# Nanobody variants against Simiduia NapD

Target, the chaperone NapD from Simiduia: MATSRIEPAHHIASLVIQFKAEHRTALHHFIDNFTGAEIGVEENSKMVILITSESQQTIVDFIDQVQLRTGVLSANLVYHFSEAETSTQGAQHETA

Starting nanobody (both chains numbered sequentially): EVQLVESGGGLVQAGGSLRLSCVASGIHSSLDLMAWYRQPPGNERDWVATILLHIINYADSVKGRFTVSRDNAKNTLYLQMNSLEPEDTATYYCWDIFDQIWGQGTLVTVSS

Here is the predicted structure of the unmutated complex.
């Protein structure tokens, strides 16, 4: 019997976003209204976003949308983990 | 300027324990955005564990044996390694997710 007491989402991802300071408020609004996304840490016009989702497509959608926003200089996926799949090998990391 | 310095590595017998430290100097956003990697001799760097805010994940090969923790007052991330095996022999690195900066590494050698 598997001992699975914690049931995180199937996908956990983190992005590092660099942005122009004058666009901070609009970017915060976008993220605050994106289901599954939260701002973890922000400093010096750079923020780390945590995305938890049952679908990898949600992560792709977030990246595609945020990259197109005015004032976003870069959005890099730096962590992706999927769980609850028999073939899961642990976390994948994207180097900047 | 941000720097990460690992320490606590050394020679240990199989079945033994070590606690590695990663001291952050400079201004960090959070010790909740960190990872441990290791590089076995002659091999690529392998993921060991990640702290990402309220989520902690471990590689399957270390689950149940390794535990990460932090002491914010000392700006220090720890990796407690128990039940060490010769296959755990590697240089261990901490990695800062926010600034994408690596430490210099600390060598762990596990003898049979």
């Amino acid at each position: 019997m598997a001992t699975s007491r914690i049931e995180p989402a199937h996908h956990i991802a983190s992005l590092v976003i660099q942005f122009k300071a004058e666009h901070r408020t609009a970017l915060h609004h976008f993220i605050d209204n994106f289901t599954g996304a939260e701002i973890g840490v922000e400093e010096n016009s750079k923020m780390v976003i945590l995305i938890t989702s049952e679908s990898q497509q949600t992560i792709v959608d977030f990246i595609d949308q945020v990259q197109l926003r005015t004032g976003v200089l870069s959005a890099n996926l730096v962590y992706h983990f999927s769980e609850a799949e028999t073939s899961t090998q642990g976390a994948q990391h994207e180097t900047a | 300027e941000v720097q990460l310095v690992e320490s606590g590595g050394g020679l240990v017998q199989a079945g033994g324990s070590l606690r590695l430290s990663c001291v952050a100097s400079g201004i960090h956003s959070s010790l909740d955005l960190m990872a441990w990697y290791r590089q076995p001799p002659g091999n690529e760097r392998d993921w060991v564990a990640t702290i990402l805010l309220h989520i902690i994940n471990y590689a399957d090969s270390v689950k149940g044996r390794f535990t990460v923790s932090r002491d914010n007052a000392k700006n220090t991330l720890y990796l407690q390694m128990n039940s060490l095996e010769p296959e755990d022999t590697a240089t261990y690195y901490c990695w800062d997710i926010f600034d994408q900066i690596w430490g210099q590494g600390t060598l762990v050698t596990v003898s049979s």

All structures and binding effects described here were computed, not measured.

## CDR2 and the edge of CDR1

Following S30->N and N57->F, the target was predicted to be bound worse than by the parent sequence, here the starting nanobody. S30 in CDR1 had only grazed target V41, while N57 in CDR2 lay against target F81. The variant could not be placed reliably, and the two effects were inseparable.

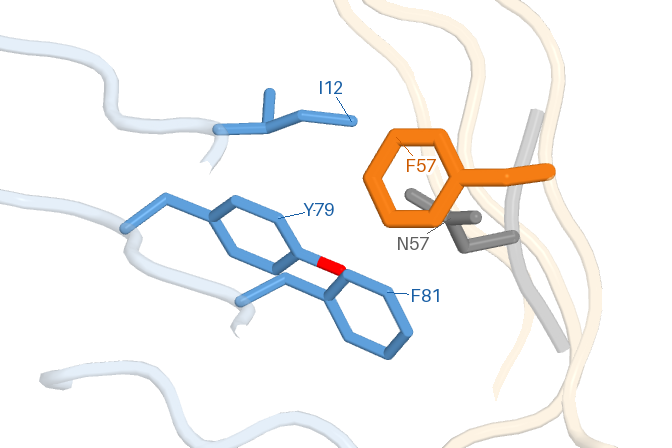
N57->F near target I12, Y79 and F81, with the old side chain gray, the new one orange and target residues blue. Only one of the repeated predictions is pictured each time, with dashes for its possible hydrogen bonds; the discussion ignores those that don't recur across predictions.

Engineered into the parent sequence, S30->G and L52->P loosened modelled binding. L52 in CDR2 had rested on target S14, L50 and Y79. Proline shortens that greasy reach and constrains the backbone, a possible cost, though no dependable pose showed it.

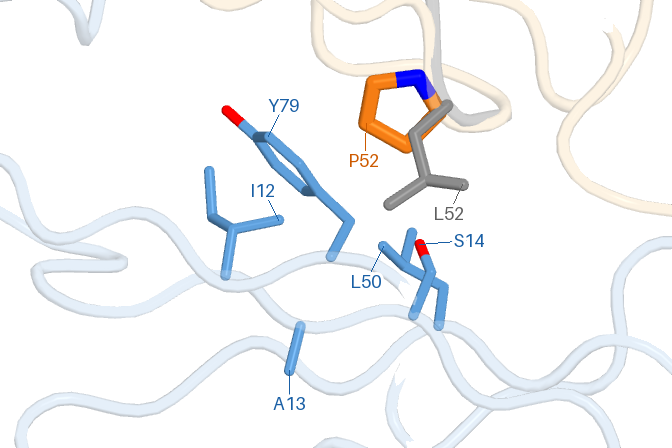
L52->P near target S14, L50 and Y79.

N57->F alone was likely a setback. A phenyl ring might be expected to suit target F81, but the variant had no trustworthy placement, and the contacts did not explain the loss.

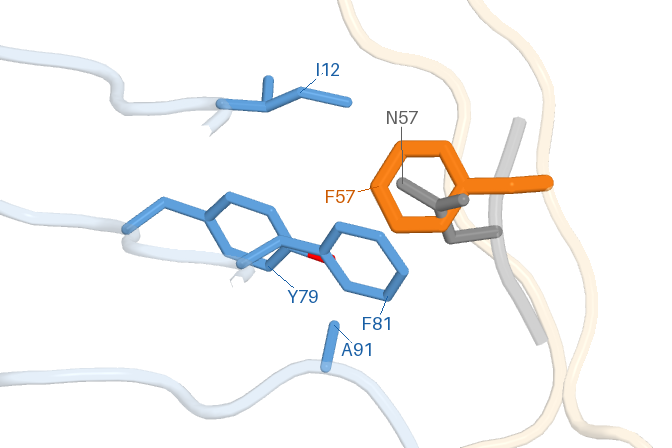
N57->F near target I12, Y79 and F81.

When I55->V and N57->F were introduced together, predicted binding weakened. Valine shortened a CDR2 side chain that had leaned on target I12. The pose was uncertain, and since N57->F had already lost alone, valine's share was unknown.

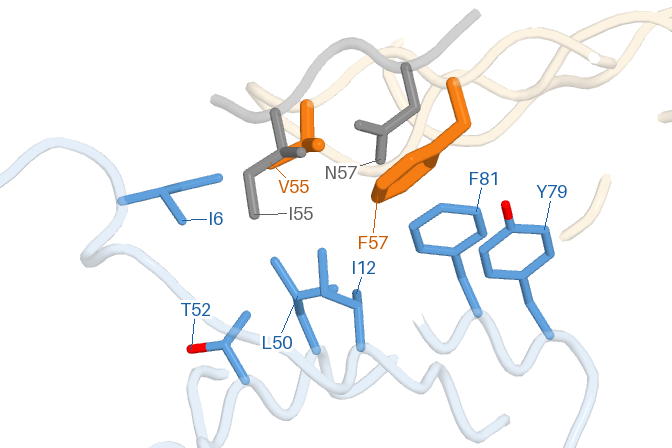
N57->F and I55->V near target I12, L50, T52 and F81.

## CDR3 and its neighbouring loops

The binder bearing H54->K and W95->F was modelled to engage the target less tightly than the parent sequence. H54 in CDR2 had brushed target E38 and L50, and W95 in CDR3 had brushed target V78 and H93. Lysine offered a positive charge near the glutamate, but no reliable pose showed them pairing.

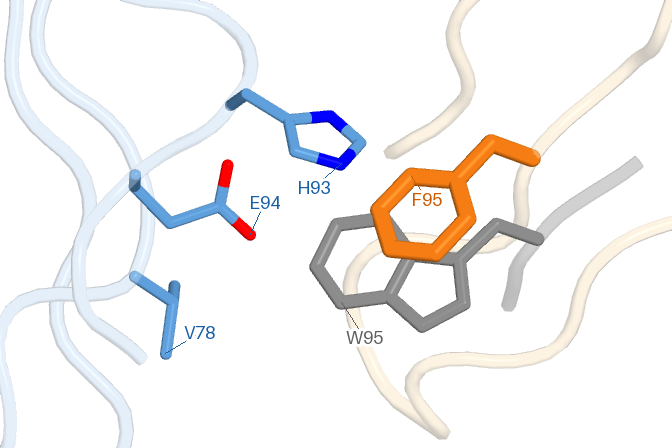
W95->F near target V78 and H93.

Following L52->M and L53->F, the target was expected to be bound worse. Both CDR2 leucines had met target L50, with L53 also against target G40. The replacements stayed hydrophobic, so shape may have mattered, although the new geometry was unresolved.

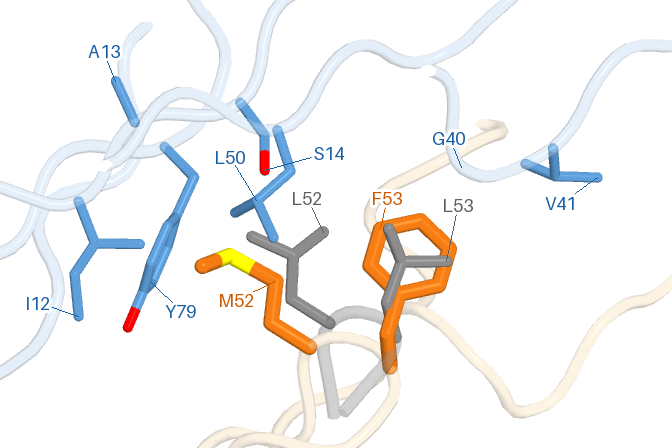
L52->M and L53->F near target S14, G40, L50 and Y79.

Built into the parent sequence, S30->T and F98->Y loosened predicted binding. F98 in CDR3 had nestled among target V41, E43, K46, M47 and V48, with a backbone hydrogen bond to target K46. Tyrosine's hydroxyl may be awkward to bury there, but the pose was uncertain and threonine's effect was not separated.

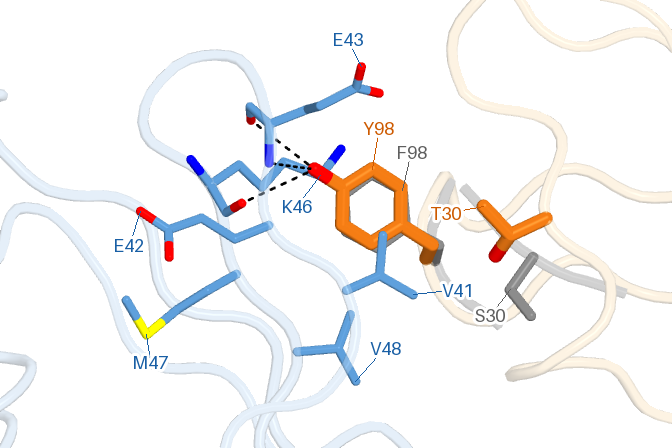
F98->Y and S30->T near target V41, E43, K46 and V48.

The pair L33->P and I55->R was likely a wash. In CDR1, proline kept L33's contact with target V48 but lost target V41, which binder H28 picked up. Arginine traded target I12 for target L50, presumably using its aliphatic stem. These exchanges may have cancelled, and the parent sequence was retained.

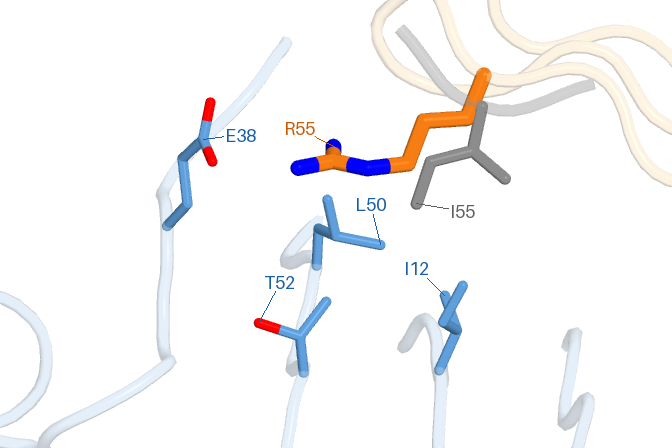
I55->R near target I12, E38 and L50.

When L53->G was introduced, computed binding weakened. Glycine removed the side chain that had covered target G40 and L50 and probably made CDR2 floppier. Either could explain the loss, though no firm pose emerged.

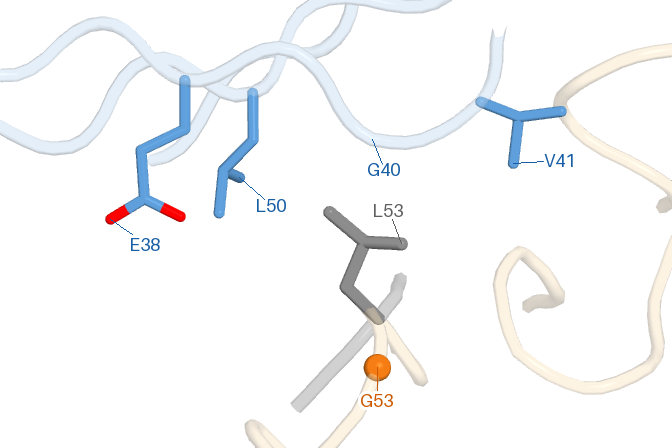
L53->G near target G40 and L50.

The binder bearing F98->L was predicted to engage the target less tightly than the parent sequence. Leucine kept a hydrophobic side chain for the site around target V41 and V48 but gave up the ring. With no credible placement, the cause remained open.

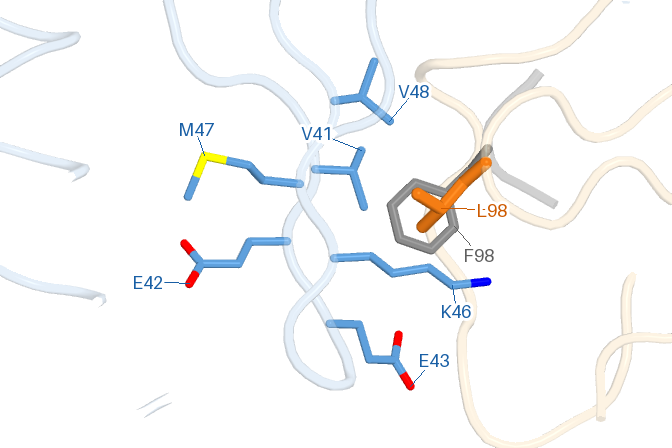
F98->L near target V41, K46 and V48.

Following T50->S and F98->Y, modelled binding was worse. T50 in CDR2 had sat against target Y79, and serine lacks its methyl group. This variant's pose was also unreliable. Tyrosine at 98 had now appeared in two losing pairs, but never alone.

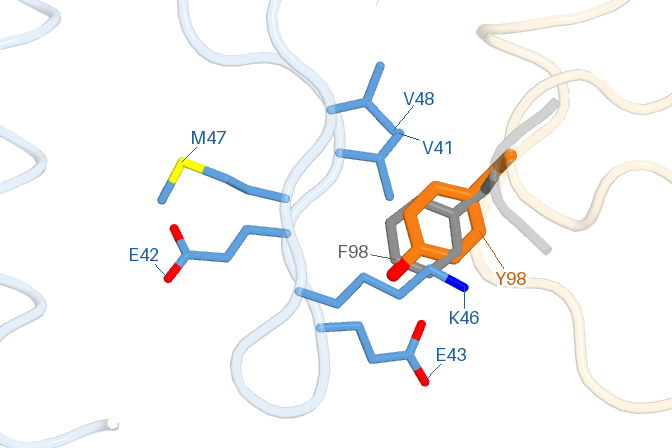
F98->Y near target V41, E43, K46 and V48.

## Across the target's strands

Engineered into the parent sequence, L33->Y and I55->Y tightened predicted binding. Y33 kept target V41 and V48 and added target G40, which binder L53 relinquished. Y55 extended from target I12 onto target L50 and T52. Binder W47, W95 and I97 also settled against target Y79, V78 and V48, respectively. Broad rings plausibly covered the strands better than aliphatic side chains, though neither tyrosine was tested alone. This variant became the parent sequence.

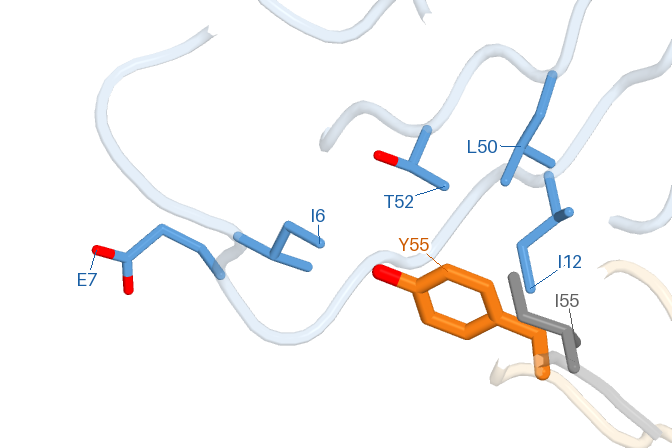
I55->Y near target I12, L50 and T52.

The pair L53->V and Q100->F was likely a large setback. L53 now only skimmed target E38 and L50, as Q100 in CDR3 did target V16 and V78. Such light contacts did not account for so large a drop, and the variant lacked a dependable pose.

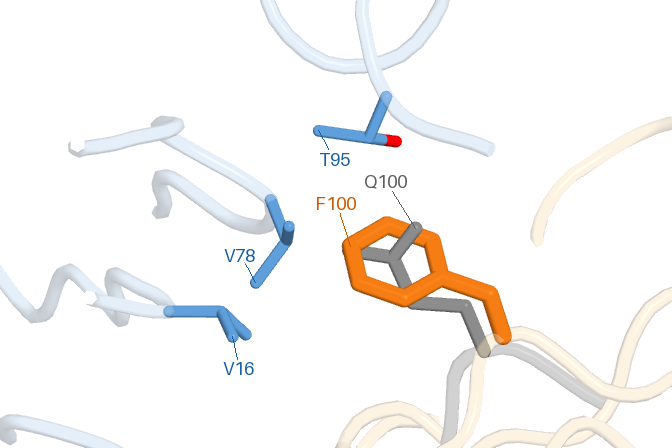
Q100->F near target V16 and V78.

When Y55->L and F98->Q were introduced, predicted binding weakened sharply. Leucine gave up the ring spanning target I12, L50 and T52, while glutamine brought a polar amide to target V41 and V48. Both could have cost hydrophobic burial, but the placement was too uncertain to tell.

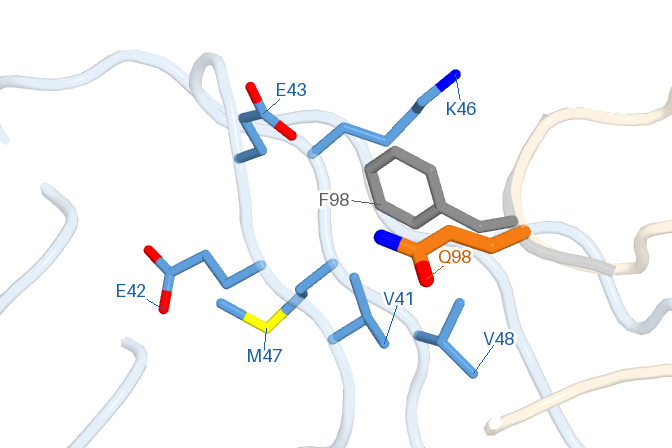
F98->Q near target V41, K46 and V48, with the variant laid onto the earlier design's pose.

The binder bearing Y55->V and N57->M was expected to engage the target less tightly than the parent sequence. Valine is probably too short to span Y55's patch, and methionine's side chain cannot make the hydrogen bond N57 had by now formed with target Y79. No reliable pose confirmed either explanation.

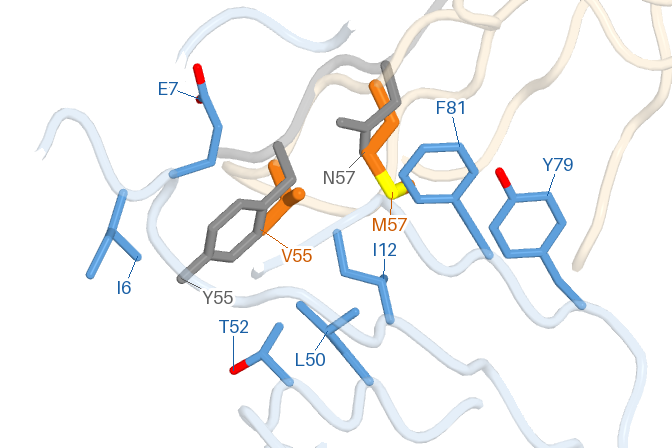
N57->M and Y55->V near target I12, L50, Y79 and F81.

Following H54->R and F98->L, the target was predicted to be bound better. H54 had held no steady contact, whereas the long, positive R54 formed a salt bridge with target E38. L98 met target V41, E43, K46, M47 and V48, though without F98's backbone hydrogen bond. Because F98->L had lost alone earlier, the salt bridge was an appealing explanation, but the new tyrosines might also have changed leucine's fit. Both substitutions entered the parent sequence.

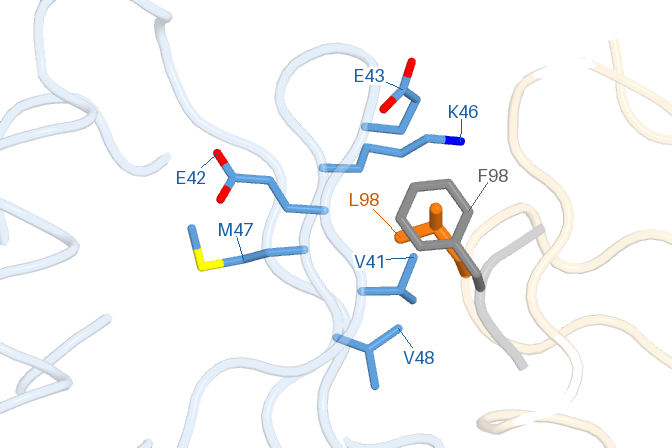
F98->L near target V41, E43, K46, M47 and V48.

## CDR2 beside target Y79 and F81

Engineered into this parent sequence, N57->F greatly tightened modelled binding. The ring kept target F81 and added target I12, giving up asparagine's hydrogen bond to target Y79. Binder T50 and framework Y37 now hydrogen-bonded to target Y79 instead, and T50 also reached target F81. Y37 let go of target H93, and binder W47 of target Y79.

The same substitution had lost in the starting nanobody, so its value depended on the intervening changes. Perhaps these had seated the binder so that the ring could fill a hydrophobic gap. F57 was kept.

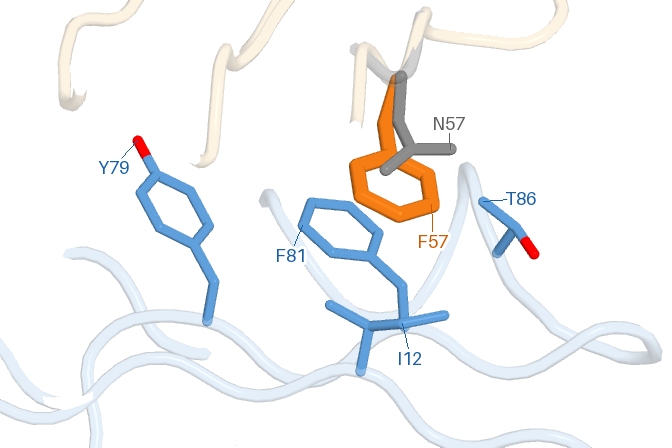
N57->F near target I12, Y79 and F81.

Y58->Q was likely a wash. Neither side chain at this CDR2 position made lasting contact with the target, which probably explained the indifference. The parent sequence kept Y58.

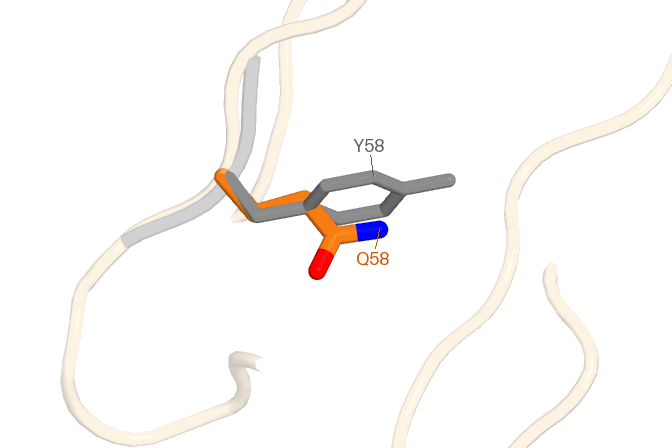
Y58->Q, with no target residue close enough to be drawn.

When F57->W was introduced, predicted binding weakened. Tryptophan retained target I12 and F81 and reached on to target S82 and E83. The wider contact did not help, perhaps because the bulkier ring fitted less well or shielded polar groups from water.

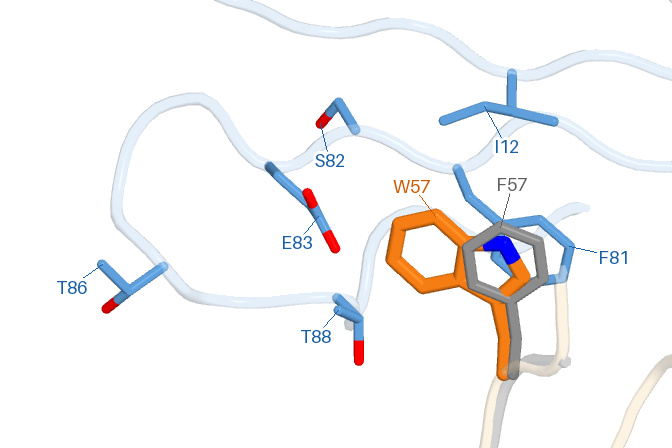
F57->W near target I12, F81, S82 and E83.

## What NapD wants from a binder

The best design carried L33->Y, H54->R, I55->Y, N57->F and F98->L. It was predicted to bind far better than the starting nanobody, with a confidently modelled interface.

Its sequence: EVQLVESGGGLVQAGGSLRLSCVASGIHSSLDYMAWYRQPPGNERDWVATILLRYIFYADSVKGRFTVSRDNAKNTLYLQMNSLEPEDTATYYCWDILDQIWGQGTLVTVSS

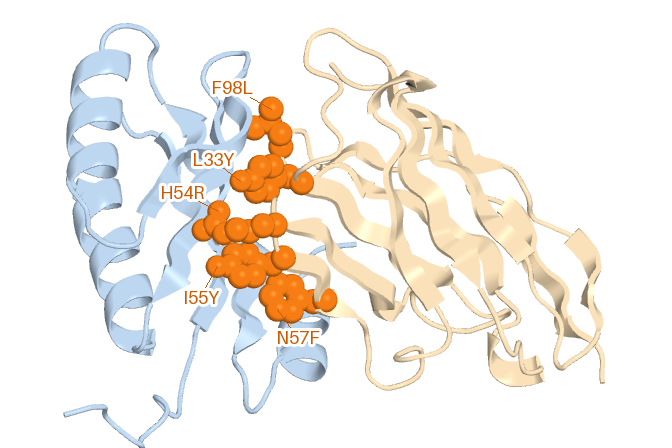
The whole final complex, with the target pale blue, the binder pale orange and side chains that differ from the start as orange spheres.

The predictions favor broad hydrophobic coverage of the target's strands. Binder Y33 lies over target G40, V41 and V48, Y55 over target I12, L50 and T52, and F57 against target I12 and F81. Leucines suit binder positions 52 and 53 beside target L50, and a hydrophobic residue suits 98, near target V41 and V48. Binder W95 and I97 extend this cover to target V78 and Y79.

The favored polar contacts are salt bridges from binder R54 to target E38 and from binder D99 to target K46, plus hydrogen bonds from binder Y37 and T50 to target Y79.

The models argue against glycine at 53 and tryptophan at 57. On weaker evidence from paired substitutions, they also disfavor replacing L52, smaller aliphatic residues at 55, and tyrosine or glutamine at 98. Context matters too: F57 and L98 each lost in the starting nanobody, yet both belong to the design the predictions favor most.